# Changing a nanobody against L-rhamnose mutarotase

The target is L-rhamnose mutarotase from an Acidobacteriota bacterium.

Target sequence: MSKTYNIKRFGNVIELKADKLEEYKALHSDSHPGVRHLLTKHNIKNYSIFLHQFDDGKYFLFSYFEYVGLDFDRDMEQLKTDPENQRWWELTDPCQIPLKNRQPDEQWSQMEEVYHND

Starting nanobody, numbered sequentially along the chain: QVQLQESGGGLVQAGGSLRLSCAASGTTLSDFATGWYRQAPGKEREFVATIDSAGNTNYADSVKGRFTISRDNAKNTVYLQMNSLKPEDTAVYYCAVLLPGELGIPSVVRYWGQGTQVTVSS

All structures and outcomes here are computed predictions, untested by experiment.

## S53R + G101S

The binder's Ser53, in CDR2, only grazes the target, while Gly101, in CDR3, hydrogen-bonds through its backbone to target Asp93 and Trp108.

The predicted outcome of S53R + G101S is a greatly destabilized complex. No reliable pose emerges, so the cause is uncertain, though a side chain at 101 may crowd a closely fitting backbone. The starting design stays.

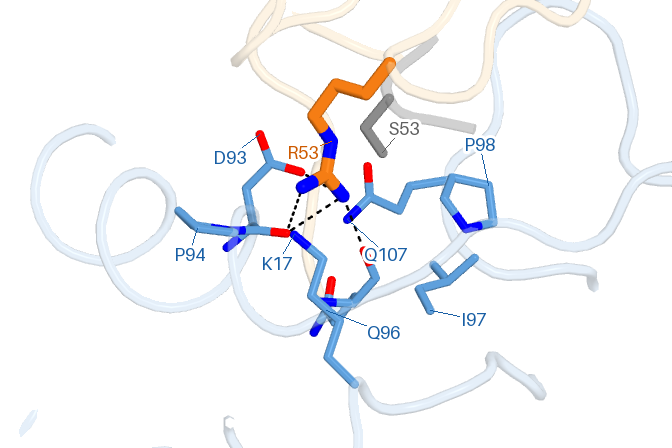
S53R near target Gln96, Pro98 and Gln107, with the old side chain gray, the new one orange and target residues blue. Throughout, dashed lines are the polar contacts of just the one model drawn; the description keeps to bonds found in a majority of the models.

## A33Q + L103F

The binder's Ala33, in CDR1, has no steady contact. Its Leu103, in CDR3, rests against target Ile44, Tyr47, Phe65 and Trp89.

The variant under evaluation is A33Q + L103F, and it is predicted to bind more tightly than the start. Phe103 keeps leucine's partners and adds target Leu39, Met76 and Leu79, while Gln33 brushes target Arg102 and Glu106. Binder Glu102 trades hydrogen bonds with target Tyr24, His28 and Trp88 for bonding to Tyr47. Fuller hydrophobic packing may help, but the changes cannot be judged separately. Both carry forward.

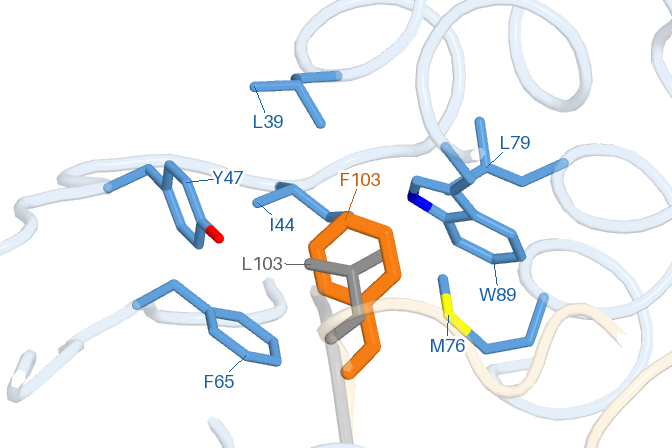
L103F among target Leu39, Ile44, Tyr47, Phe65, Met76, Leu79 and Trp89.

## D52Y + I105G

The binder's Asp52, in CDR2, touches target Pro98 and forms a salt bridge with target Arg102. Its Ile105, in CDR3, lies against target Met76 and Lys80.

Think of D52Y + I105G as a large predicted downgrade from the best design so far. The variant cannot be placed with confidence. Tyrosine lacks the bridging charge and glycine offers no side chain for packing, so either could be responsible.

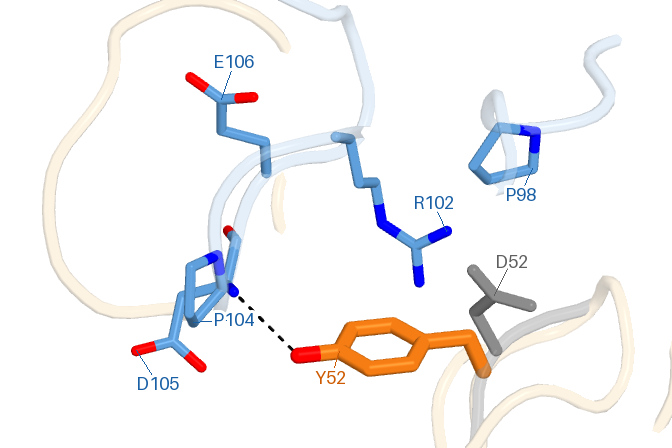
D52Y near target Pro98 and Arg102.

## L99H + G104F

In CDR3, Leu99 sits against the target's helical Gln86, Trp89 and Glu90, and Gly104 skims target Glu106 and Gln110.

As long as L99H + G104F is included, the binder is expected to underperform the best design so far. His99 loses target Gln86, while Phe104 meets target Phe10, Glu106 and Gln110. Binder Arg110 stops packing against target Glu90 and nears target Arg87, so repulsion may help outweigh the added contact.

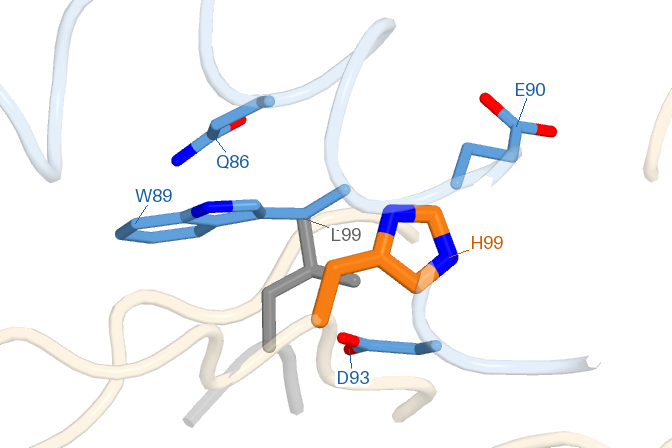
L99H beside target Gln86, Trp89 and Glu90.

## L99R + S107K

Binder Leu99 covers target Gln86, Trp89 and Glu90, while Ser107, also in CDR3, lightly touches target Lys80 and Asp105.

Swapping in L99R + S107K is predicted to leave a much weaker binder. There is no dependable pose to inspect. Burying arginine's charge, or bringing lysine near target Lys80, could be costly.

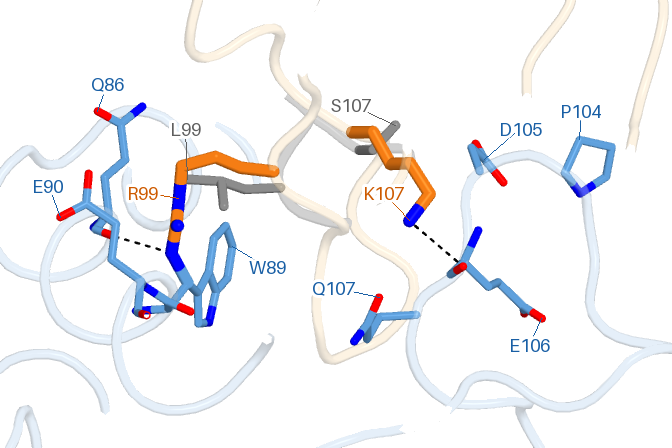
L99R + S107K near target Gln86, Trp89, Glu90 and Asp105.

## G101L + V108A

In the best design so far, CDR3's Gly101 just grazes target Trp89, Asp93, Gln107 and Trp108, and its Val108 brushes target Lys80 and Gln86.

The computed outcome of G101L + V108A is a far less stable complex. No trustworthy pose results. Light contact need not mean spare room, and leucine may not fit at 101, although V108A could contribute.

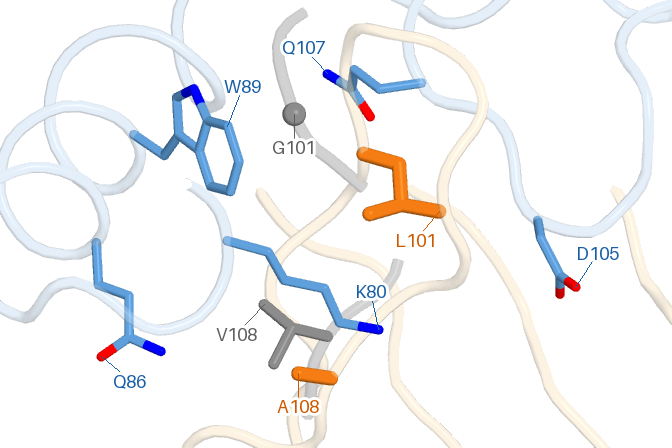
G101L + V108A near target Lys80, Gln86, Trp89 and Gln107.

## P100S

The binder's Pro100, in CDR3, leans on the target's loop residues Glu106 and Gln107.

Here P100S is evaluated alone, and the result is a tighter predicted binder than the best design so far. Ser100 keeps target Gln107 and gains a backbone hydrogen bond to target Asp93, while binder Gly101 regains its bond to target Trp108. Proline has no backbone NH and restricts loop shape, so replacing it probably frees the backbone for these bonds. The change carries forward.

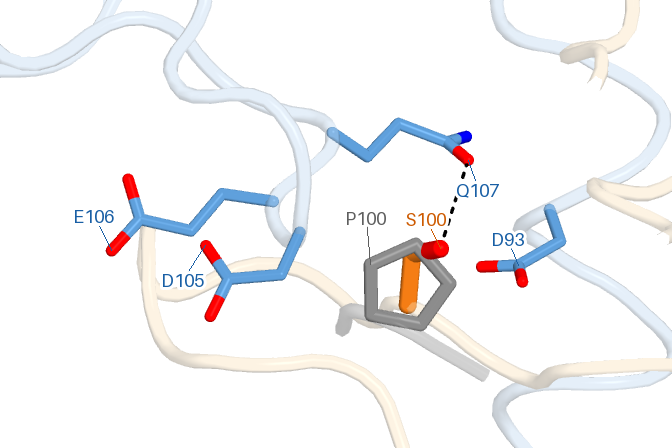
P100S beside target Asp93, Glu106 and Gln107.

## D52T + I105F

Binder Asp52 pairs with target Arg102 and touches Pro98. Binder Ile105 now contacts target Phe72, Met76 and Lys80.

Think of D52T + I105F as a downgrade to predicted binding. Thr52 retains only target Pro98, and Phe105 exchanges target Lys80 for Phe65. Binder Pro106 also loses its backbone bond to Lys80. The missing salt bridge is a plausible cost, as is the disturbance to CDR3.

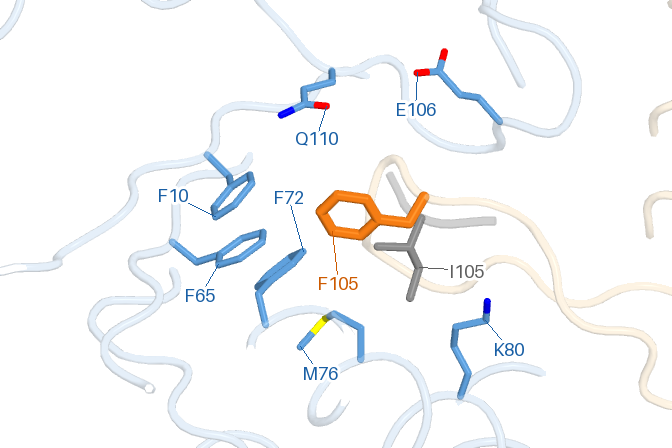
I105F among target Phe65, Phe72, Met76 and Lys80.

## S100H + E102L

Binder Ser100 bonds to target Asp93 and touches Gln107. Nearby in CDR3, Glu102 hydrogen-bonds to target Tyr47 and rests on Thr92 and Trp108.

With S100H + E102L included, the binder is expected to trail the best design so far. His100 still bonds to target Asp93, but binder Gly101 no longer does, and Leu102 moves to target Met76 and Trp89. Removing a polar anchor may let the loop slip, though histidine's bulk could also shift it.

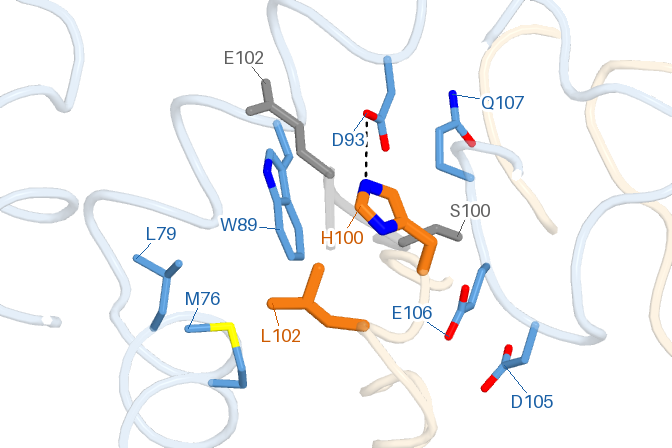
S100H + E102L near target Met76, Trp89 and Asp93, with the old binder laid onto the new pose.

## I105K

The binder's Ile105 nestles against the target's helical Phe72, Met76 and Lys80.

Swapping in I105K leaves predicted binding about the same. Lys105 instead forms a salt bridge with target Glu106, while binder Gly101 loses its bond to target Trp108. Gains and losses appear to cancel, and the design keeps Ile105.

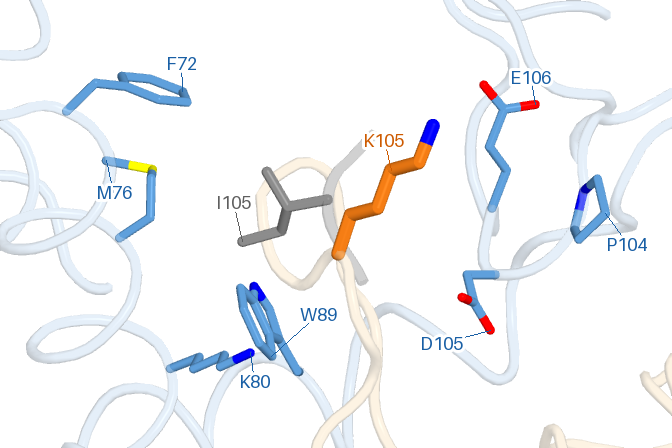
I105K with target Phe72, Met76, Lys80 and Glu106.

## D52Q + S100H

Binder Asp52 holds its salt bridge to target Arg102, and binder Ser100 contacts target Asp93 and Gln107.

The modelled outcome of D52Q + S100H is a strongly destabilized complex. Gln52 hydrogen-bonds to target Arg102 and the Pro104 backbone. His100 keeps the Asp93 bond and adds another to the Gln107 backbone, but binder Ser107 loses a bond to target Asp105. Neutral hydrogen bonds may replace a charge pair poorly, yet the contacts hardly explain so large a drop.

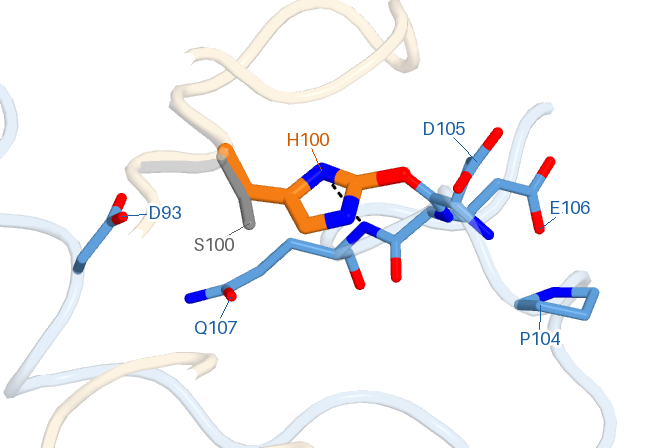
S100H near target Asp93, Asp105, Glu106 and Gln107.

## N58D + F103L

The binder's Asn58, in CDR2, touches target Pro104. Its Phe103 contacts target Leu39, Ile44, Tyr47, Phe65, Leu79 and Trp89.

Now N58D + F103L is under evaluation, and it is predicted to bind more tightly than the best design so far. Asp58 keeps Pro104 and joins binder Asp52 in pairing with target Arg102. The restored Leu103 touches only target Ile44, Tyr47 and Phe65, while binder Glu102 gains packing with target Tyr24 and a hydrogen bond to Gln96. The added salt bridge may drive the gain, or leucine may let Glu102 settle better. Both changes carry forward.

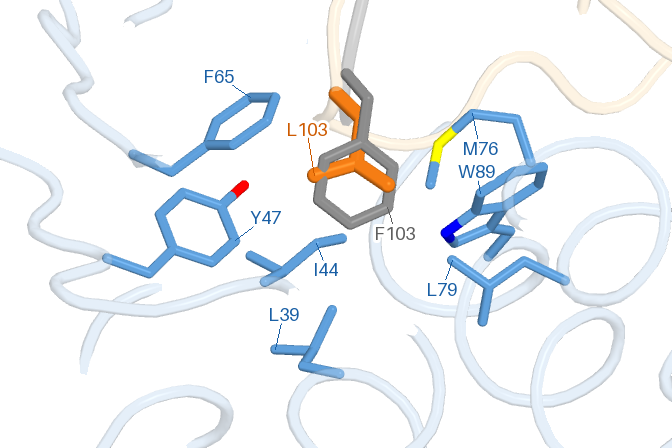
F103L among target Ile44, Tyr47, Phe65 and Trp89.

## L99V + E102F

Binder Leu99 lies on target Gln86, Trp89 and Glu90. Binder Glu102 now hydrogen-bonds to target Tyr24, His28, Trp88 and Gln96, and through its backbone to Tyr47.

Think of L99V + E102F as a predicted step down in binding. Val99 keeps the same partners, whereas Phe102 loses those hydrogen bonds and lies against target Phe65 and Trp108. The likelier cause is that a nonpolar ring cannot satisfy this polar site.

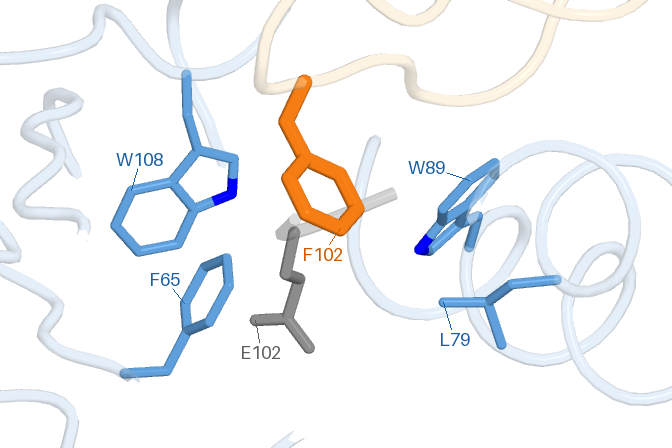
E102F near target Phe65 and Trp108, with the old binder laid onto the new pose.

## N56S + G104L

The binder's Asn56, in CDR2, hydrogen-bonds to the backbone of target Leu99. Binder Gly104 makes glancing contact with target Asn12, Glu106, Trp108 and Gln110.

As long as it carries N56S + G104L, the binder is predicted to fall short of the best design so far. Ser56 loses that bond, and Leu104 presses against target Asn12, Trp108 and Gln110. Binder Glu102 leaves target Tyr24. Serine may be too short, and bulk at 104 may displace the loop.

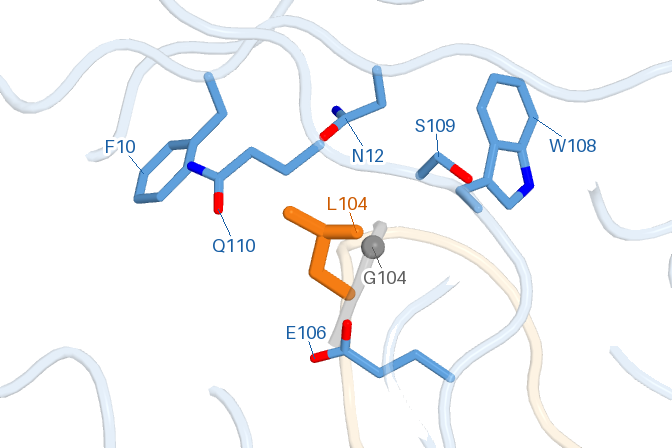
G104L beside target Asn12, Trp108 and Gln110.

## E102F + S107G

Binder Glu102 bonds to target Tyr24, His28, Trp88 and Gln96. Binder Ser107 holds the backbone of target Asp105 with both its backbone and its side chain.

Swapping in E102F + S107G is expected to weaken binding. Phe102 keeps the backbone bond to target Tyr47 and sits among Tyr47, Trp88, Trp89 and Trp108, while Gly107 scarcely reaches the target. Aromatic packing apparently cannot repay the hydrogen bonds lost at both positions.

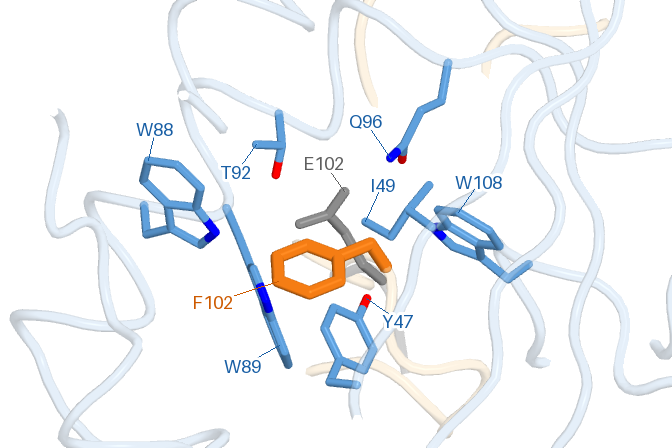
E102F among target Tyr47, Trp88, Trp89 and Trp108.

## D58K + S100P

Binder Asp58 pairs with target Arg102, and the backbone of binder Ser100 bonds to target Asp93.

The predicted outcome of D58K + S100P is a much less stable complex. Lys58 touches target Pro104 without a salt bridge, and neither Pro100 nor Gly101 of the binder bonds to Asp93. A positive charge near arginine and the return of proline probably both hurt.

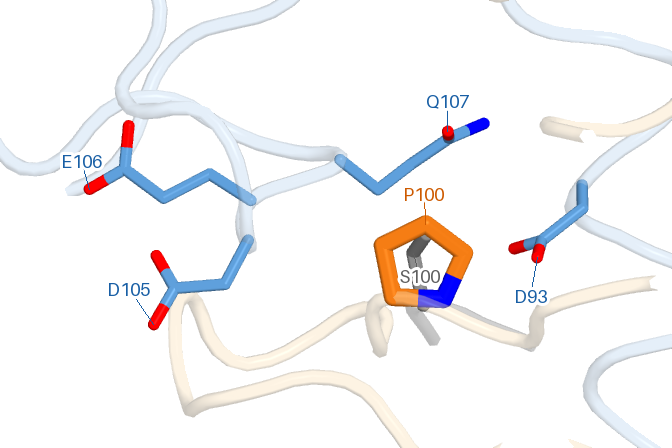
S100P near target Asp93, Glu106 and Gln107.

## F32Y + G101W

The binder's Phe32, in CDR1, covers target Glu90, Asp93 and Pro94. Its Gly101 makes backbone bonds to target Asp93 and Trp108.

The variant being evaluated is F32Y + G101W, and it is modelled as a far looser binder than the best design so far. Tyr32 keeps its packing and bonds to the Glu90 backbone. Trp101 gives up glycine's bonds for contact with target Met76, Leu79, Lys80 and Trp89, and binder Glu102 loses bonds to target Tyr47 and Gln96. Tryptophan likely cannot fit where glycine sits.

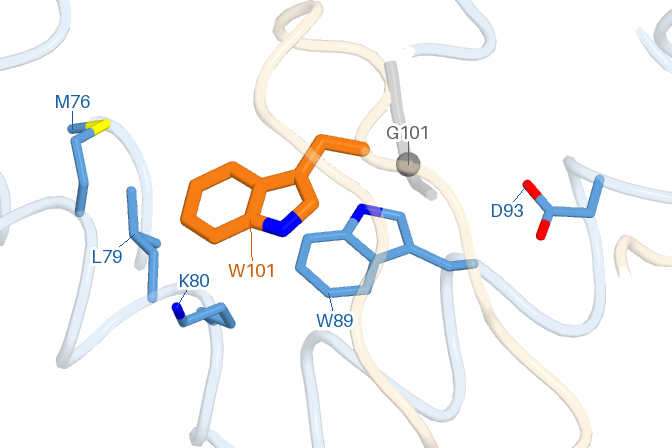
G101W near target Met76, Leu79, Lys80 and Trp89.

## F32H + S53D

Binder Phe32 rests on target Glu90, Asp93 and Pro94, while binder Ser53 skims target Gln96 and Pro98.

Think of F32H + S53D as a downgrade to computed binding. Asp53 gains a salt bridge with target Lys17, but His32 merely brushes target Asp93, and binder Glu102 loses its bond to target Gln96. The new charge pair seems insufficient to offset these losses.

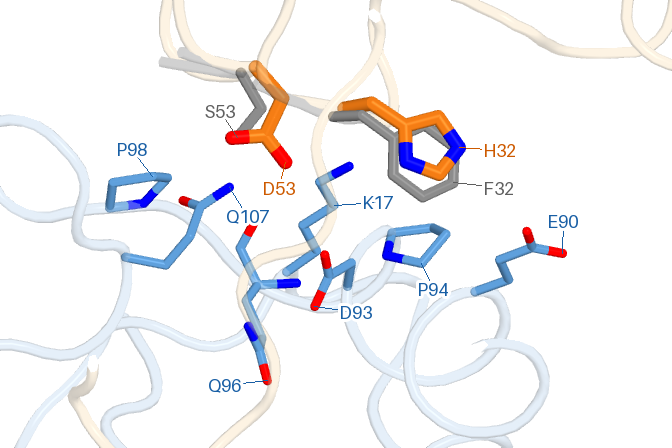
F32H + S53D near target Lys17, Glu90, Asp93 and Pro94.

## The final design and what the target wants

The best design overall is A33Q + N58D + P100S, predicted to bind far better than the start, with a confidently modelled interface.

Final sequence: QVQLQESGGGLVQAGGSLRLSCAASGTTLSDFQTGWYRQAPGKEREFVATIDSAGNTDYADSVKGRFTISRDNAKNTVYLQMNSLKPEDTAVYYCAVLLSGELGIPSVVRYWGQGTQVTVSS

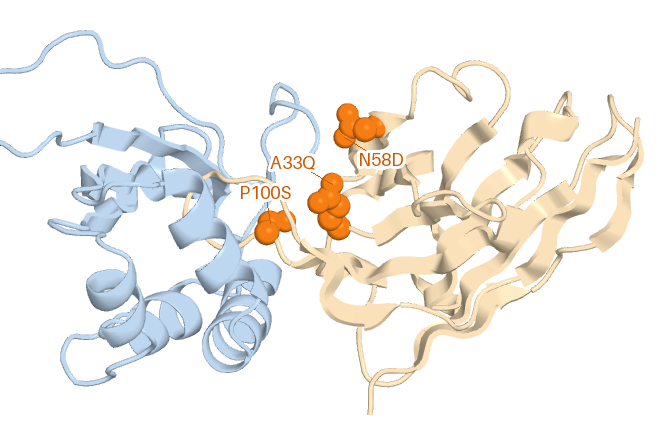
The final complex, with the target pale blue, the binder pale orange and side chains that differ from the start as orange spheres.

The predictions favor a CDR3 whose backbone can reach target Asp93 and Trp108, with serine rather than proline at 100 and glycine at 101. They favor glutamate at 102, facing the polar groups of target Tyr24, His28, Trp88 and Gln96. Hydrophobic side chains flank this core: leucine at 99, and leucine or phenylalanine at 103. Binder Ser107 holds the target backbone, while position 105 accepts isoleucine or lysine.

In CDR2, the predictions favor aspartates at 52 and 58 around target Arg102, and in CDR1, phenylalanine at 32 against target Pro94. Binder Asp31 pairs with target Lys17, and binder Arg110 and Tyr111 engage target Glu90, though no variant tests them.

Most changes come in pairs, so the cautions are inferences. The predictions argue against any side chain at 101, bulk at 104, nonpolar residues at 102, histidine at 32 or 100, histidine or arginine at 99, and loss of negative charge beside target Arg102.